Target, a bacterial MoaD/ThiS family protein: MPLLVKLSTTLRKQVPDYDPNAGLEVEFLPGESAEGLIHRLGLDPARIKIIMVNGRSAALEQGLKDGDRVGLFPPVGGG

Starting antibody Fv: VH: QVQLVQSGAELKKPGASVKLSCKASGYTYTHYFMSWVKQATGQGLEWIGEIDTVNDKIYYNEKFKGRATLTADKSTSTAYMELRSLRSEDSAVYFCAREDPEEDEAIWGTGTTVTVSS VL: DIQMTQSPSSLSASVGDRVTITCKASDHFDYDVAWYQQKPGQAPRLLISGADDLETGVPSRFSGSGTGKDYTLTISSLQPEDFATYYCQQYYHYPYTFGGGTKVEIK

Predicted starting complex, target first:
Amino acid sequence: MPLLVKLSTTLRKQVPDYDPNAGLEVEFLPGESAEGLIHRLGLDPARIKIIMVNGRSAALEQGLKDGDRVGLFPPVGGG
Amino acid sequence: QVQLVQSGAELKKPGASVKLSCKASGYTYTHYFMSWVKQATGQGLEWIGEIDTVNDKIYYNEKFKGRATLTADKSTSTAYMELRSLRSEDSAVYFCAREDPEEDEAIWGTGTTVTVSS
Amino acid sequence: DIQMTQSPSSLSASVGDRVTITCKASDHFDYDVAWYQQKPGQAPRLLISGADDLETGVPSRFSGSGTGKDYTLTISSLQPEDFATYYCQQYYHYPYTFGGGTKVEIK
Repeated sequence: MPLLVKLSTTLRKQVPDYDPNAGLEVEFLPGESAEGLIHRLGLDPARIKIIMVNGRSAALEQGLKDGDRVGLFPPVGGG
Repeated sequence: QVQLVQSGAELKKPGASVKLSCKASGYTYTHYFMSWVKQATGQGLEWIGEIDTVNDKIYYNEKFKGRATLTADKSTSTAYMELRSLRSEDSAVYFCAREDPEEDEAIWGTGTTVTVSS
Repeated sequence: DIQMTQSPSSLSASVGDRVTITCKASDHFDYDVAWYQQKPGQAPRLLISGADDLETGVPSRFSGSGTGKDYTLTISSLQPEDFATYYCQQYYHYPYTFGGGTKVEIK
């Protein structure tokens, strides 16, 4: 099962061909962490303010599972 | 529709402490950050710091570290900023601002006026 | 720390004028600039995030641009309700920092 990755705001600008309605289907790699996924997408983990896995906050070290839904959220300003 | 309700005006003497509150009301179930911003009368904006309200991680402007303490109470959806050893230059309006990266939202409180005078 | 040098510090303009406000960052970075409007006695209002992303409910006469060190807020046709002080903010690197502000006054 692929991972379903949703990107917010300026992260969308950094990933070619991102469709905000469908999200991004990404090959699941057994043993990969959230941080590993972020790197594989060409994103910088330091620019990710919140990671959500299946609707719950996750750390960079969180191990991913087959078919996980992953939301990546950068800073949005306003404070 | 989230609203930020800040505590009332404070009048303090030099050397005292003040603890300001900022309550997030309405729809508040997401992972968000509460920041604090100082604006002295007729002056610009200065970022004090922010707290991750889920895991309590705090990021301070070094200028305020040691005198400012940011906390959050998850059970009441309230963030606090305590400022110790008050001086006249601490007289300002203090805003809280909520950053919600998941909802792509940012909302400001209306500010709390702190006056430090002898 | 990244300093944001905002210019001009004030300007006078008439309704209908095109207004341009700039912020220059002390270090090169990507995207993470916000622009705020503030009226006396009020909290800042977020207009633009991500350098060029217009916030919901903000009139389309406001626009943002810039990359690297140079960021611009433009008001294409100034309206009476736009007389205010404007601030930029970088949120790329802690501590977050604001520009010094630009007071836009009626001519």

The site centers on the target's C-terminal tail, P75 through G79, which lies between the heavy chain (HC) and light chain (LC). Nearby, target K49 forms salt bridges with HC E50 and HC E99, while helical target residues T10, K13 and R47 meet the LC loops. Antibody residues carry a chain label and are numbered sequentially along each chain. All structures are computed, and every statement about binding is a prediction from a modeled interface, not a measurement. Each variant is built on and compared with the current lead, initially the starting Fv.

HC F33W/E99R/P101M is predicted to be deleterious. In the lead, HC F33 and HC P101 rest against target K49 and I50, while HC E99 pairs with target K49 and hydrogen-bonds to the target V76 backbone. The variant cannot be placed reliably, so its contacts are unknown. An arginine facing a lysine is a plausible liability, but its effect cannot be separated from those of the other mutations.

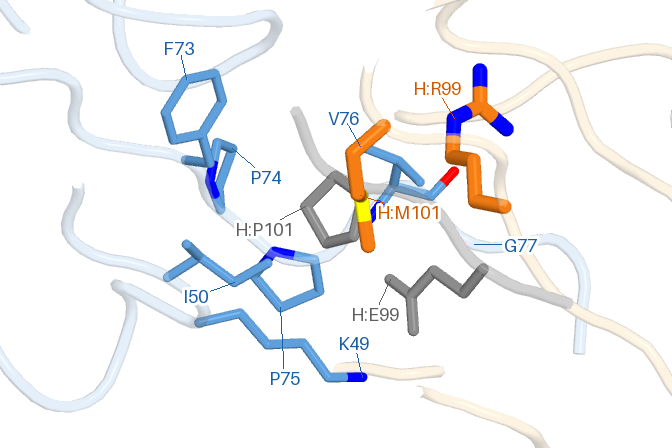
HC E99R/P101M laid onto the earlier design's pose near target K49, I50 and F73 through G77, with old side chains gray, new ones orange and target residues blue. Dashes in these pictures mark polar contacts in a single prediction; the text goes by what most predictions agree on, which may be fewer bonds.

HC I58T/E105T is expected to enhance affinity and becomes the current lead. HC position 58 makes no stable target contact with either side chain, and HC position 105 only grazes target V76 before and after. Elsewhere, HC E99 shifts its packing from target V76 to G77, LC S49 meets target V76, and HC A106 leaves target G78. Any benefit appears indirect.

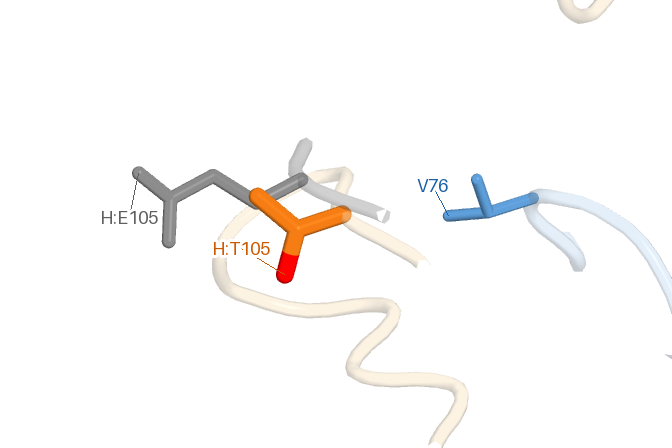
HC E105T beside target V76.

Combining HC D104E with LC Y31D is predicted to be deleterious. HC D104 in CDR-H3 lies against target T9, whereas the longer glutamate hydrogen-bonds to target S8 and T9 and forms a salt bridge with target R12. In CDR-L1, however, aspartate gives up the tyrosine's packing against target T10, K13 and Q14. That loss may outweigh the new polar contacts, and the lead is unchanged.

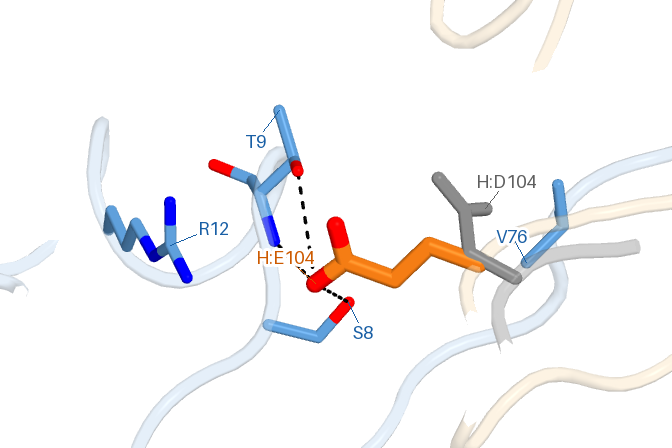
HC D104E with target S8, T9, R12 and V76.

HC F33V with LC Y91I is expected to reduce affinity sharply. In the lead, HC F33 covers target K49 and I50, and LC Y91 in CDR-L3 lines target P75, V76 and G77. No dependable binding arrangement emerges for the variant. Smaller, branched side chains probably cannot replace the broad ring surface at one or both positions.

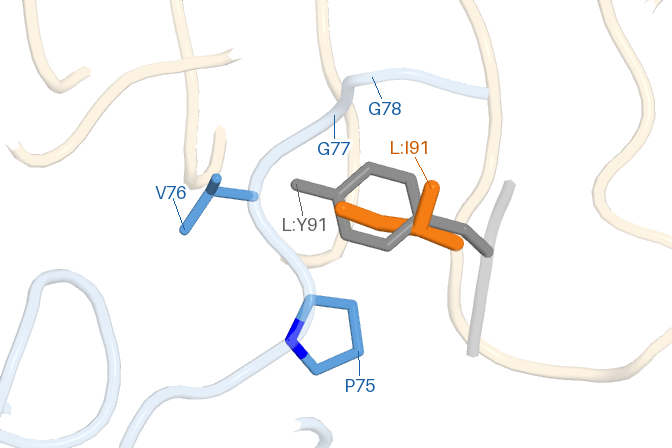
LC Y91I with target P75 through G78.

For HC F33Y with LC S49V/Y91K, the prediction is strongly deleterious. The original residues contact target K49 and I50 (HC F33), V76 (LC S49) and P75 through G77 (LC Y91), but the variant's placement is too uncertain for comparison. Putting a charged lysine against a nonpolar stretch of the tail is the most drastic chemical change, though it is not tested alone.

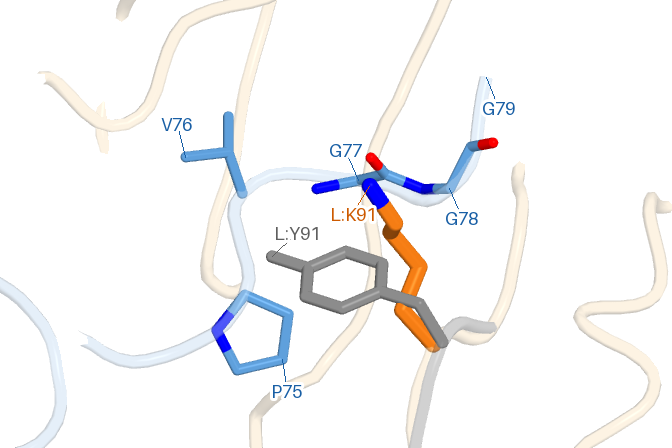
LC Y91K laid onto the earlier design's pose, with target P75 through G79.

HC A106S with LC Y91W is expected to reduce affinity. Tryptophan retains the packing along target P75 through G77, and its backbone hydrogen-bonds to target R47. Serine meets target G77, where alanine only skimmed target V76. Neighboring contacts shift, with HC P101 trading target K49 for F73 and HC E102 losing target F73. The bulkier ring may disturb the fit, but the contacts offer no clear explanation.

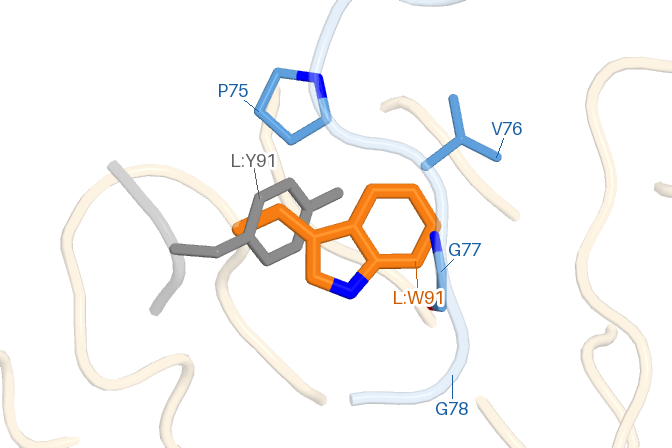
LC Y91W with target P75 through G78.

HC T53S/D104E/A106V is predicted to be beneficial, and all three mutations are carried forward. HC V106 packs against target V76 and G77, replacing alanine's marginal contact. HC E104 keeps the contact with target T9, reaches target V76 and hydrogen-bonds to target S8. HC position 53 stays off the interface. Better filling around the tail is a reasonable inference, and the result suggests that HC D104E was not by itself responsible for its earlier unfavorable prediction.

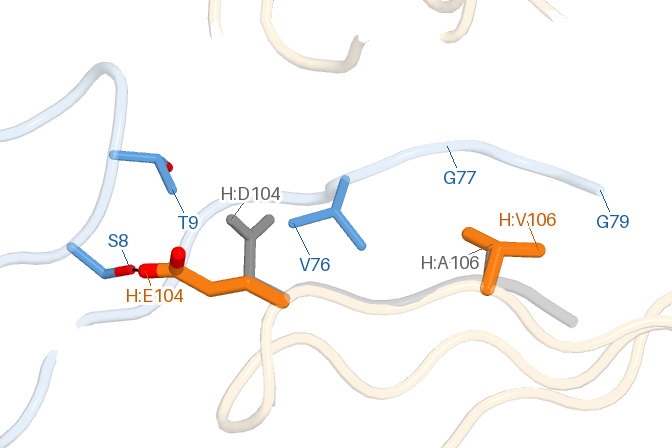
HC D104E/A106V with target S8, T9, V76, G77 and G79.

HC D56G with LC F29I is predicted to be neutral, so the current lead stands. Neither position engages the target consistently, before or after mutation. HC E104 switches its hydrogen bond from target S8 to T9, HC P101 gains target F73, and LC Y31 loses target T10. These and other small shifts appear to balance.

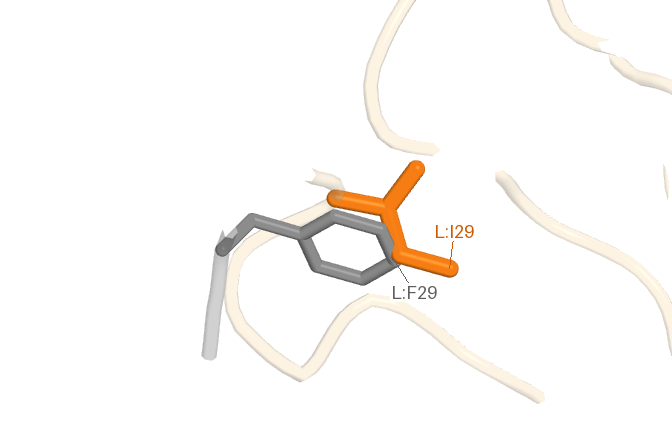
LC F29I, with no target residue close enough to be drawn.

LC F29I/E55K is expected to reduce affinity substantially. LC position 29 remains away from the target, and LC K55 in CDR-L2 brushes target V76, where glutamate had no lasting contact. Despite some gains elsewhere, HC H31 loses its hydrogen bond to target S57, HC F33 its packing with target I50, and HC W47 its bond to the target G78 backbone. This suggests a change in how the Fv sits, which the local contacts do not explain.

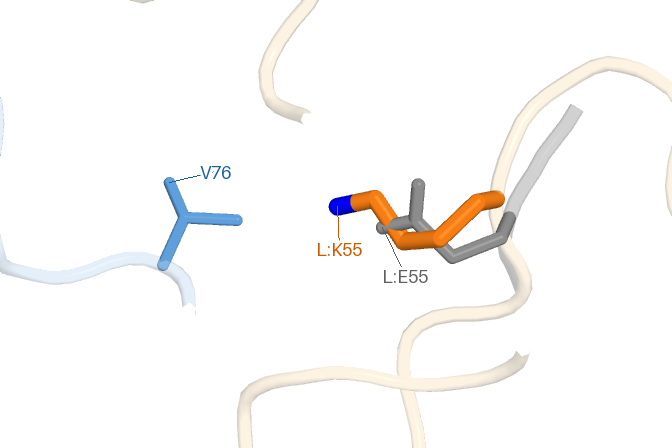
LC E55K beside target V76.

LC E55K/H93S is predicted to be strongly deleterious. The lysine again only brushes target V76, and LC position 93 has no persistent contact as histidine or serine. The hydrogen bonds from HC H31 to target S57 and from HC W47 to target G78 again disappear, pointing to an indirect effect that cannot be assigned to either mutation.

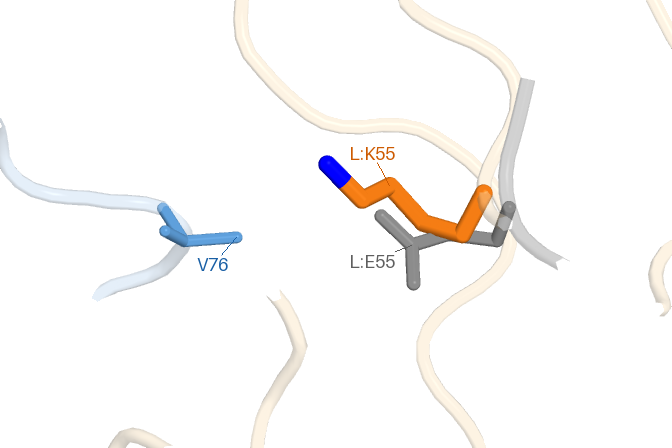
LC E55K and nearby target V76.

HC E99D with LC D32W/G50N is expected to reduce affinity greatly. The shorter HC D99 keeps the salt bridge to target K49 and the bond to the target V76 backbone, but no longer packs along target P75 through G77. LC D32W exchanges a salt bridge with target R47 for packing against target R47, P74 and P75. LC N50 hydrogen-bonds to target T10, which glycine hardly reached. Elsewhere, LC Y36 loses its bond to target G79. The new contacts apparently cannot offset the lost charge pair and looser fit around the tail.

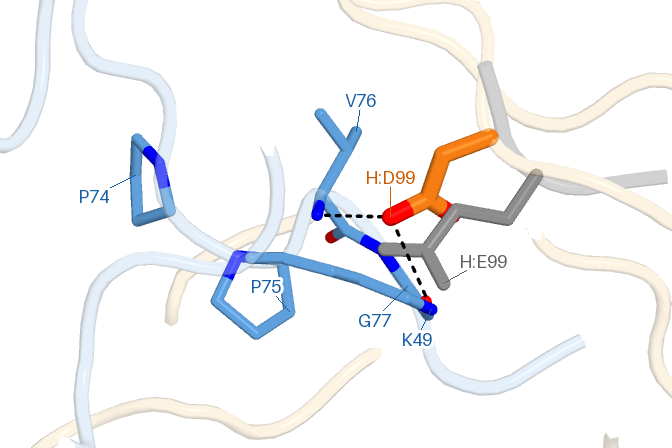
HC E99D with target K49 and P74 through G77.

Pairing HC D56G with LC E55K is expected to enhance affinity, and this variant becomes the current lead. HC position 56 remains out of contact, LC K55 grazes target V76, and HC E104 loses contacts with target S8 and T9. These changes do not explain the gain. The HC H31 and HC W47 hydrogen bonds survive here, however, and the outcome with LC E55K evidently varies with its partner mutation.

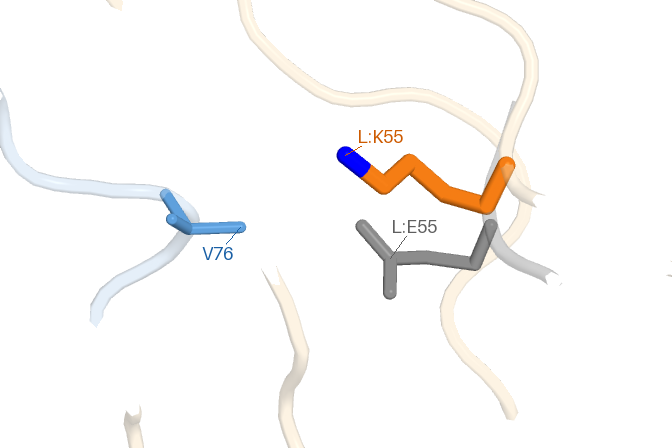
LC E55K shown with target V76.

LC K55M/Y92K is expected to reduce affinity markedly. Methionine, like lysine, makes only glancing contact with target V76. The clearer change is in CDR-L3, where LC Y92 lay against target R47 and LC K92 now places a positive charge beside it. Lost packing and electrostatic repulsion are likely contributors. HC F33 also loses target I50, and HC V54 loses target S57.

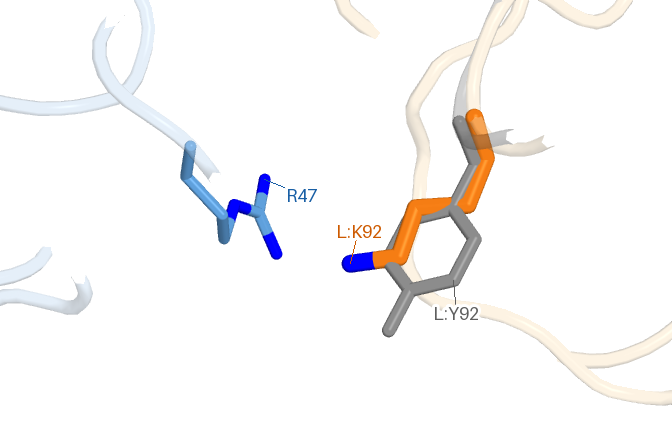
LC Y92K beside target R47.

For LC A34D/Y91K, the predicted effect is strongly deleterious. Lysine preserves the tyrosine's hydrogen bond to the target V76 backbone but loses its packing along target P75 through G77. Aspartate, like alanine, only skims the tail. HC S35 and HC W47 both lose their bonds to the target G78 backbone. Removing the ring and introducing two charges probably suits this nonpolar stretch poorly.

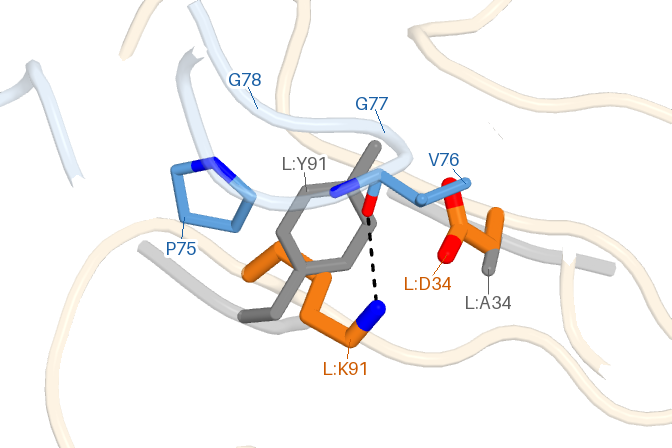
LC A34D/Y91K with target P75 through G78.

HC Y29S with LC S49F is predicted to be beneficial, and both mutations are kept. HC position 29 has no stable target contact in either form. LC framework position 49 rests against target V76 before and after, but phenylalanine offers a larger nonpolar surface, a plausible source of the gain. HC E99 also gains packing with target V76 and G77, and LC D53 bonds to target T10, while LC Y91 loses its bond to the target V76 backbone.

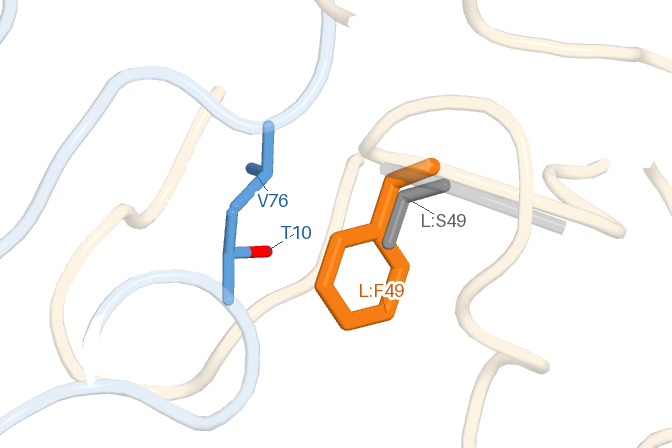
LC S49F with target T10 and V76.

This last variant is the best overall and is predicted to bind far better than the starting Fv. It carries HC Y29S/T53S/D56G/I58T/D104E/E105T/A106V and LC S49F/E55K.

Final Fv: VH: QVQLVQSGAELKKPGASVKLSCKASGYTSTHYFMSWVKQATGQGLEWIGEIDSVNGKTYYNEKFKGRATLTADKSTSTAYMELRSLRSEDSAVYFCAREDPEEETVIWGTGTTVTVSS VL: DIQMTQSPSSLSASVGDRVTITCKASDHFDYDVAWYQQKPGQAPRLLIFGADDLKTGVPSRFSGSGTGKDYTLTISSLQPEDFATYYCQQYYHYPYTFGGGTKVEIK

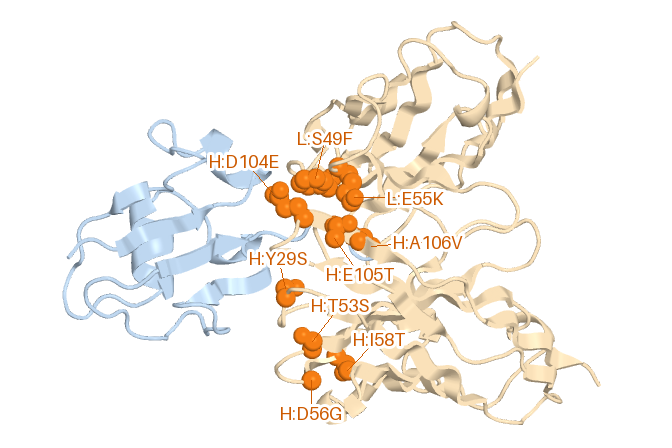
The whole final complex, with the target pale blue, the Fv pale orange and side chains that differ from the start as orange spheres.

The predictions favor a binder that lines the target's tail with nonpolar side chains and hydrogen-bonds to its backbone. Tyrosine at LC 91, phenylalanine at LC 49 and valine at HC 106 cover target P75 through G77, while HC S35, HC W47, LC Y36 and LC Q89 bond to the terminal glycines. Acidic residues meet the surrounding positive charges: HC E50 and E99 at target K49, LC D32 at target R47, and LC D52 and D53 at target K13. HC F33 and P101 supply packing against target K49 and I50, and HC H31 and E104 add polar contacts with target S57 and T9, respectively.

The predictions disfavor variants that put positive charge beside target K49 or R47, introduce charges at LC 34 and 91, shorten HC E99, or replace the aromatic residues HC F33, LC Y31, LC Y91 or LC Y92. Because every variant combines mutations, these position-level preferences remain inferences, and peripheral changes such as LC E55K need to be judged in context.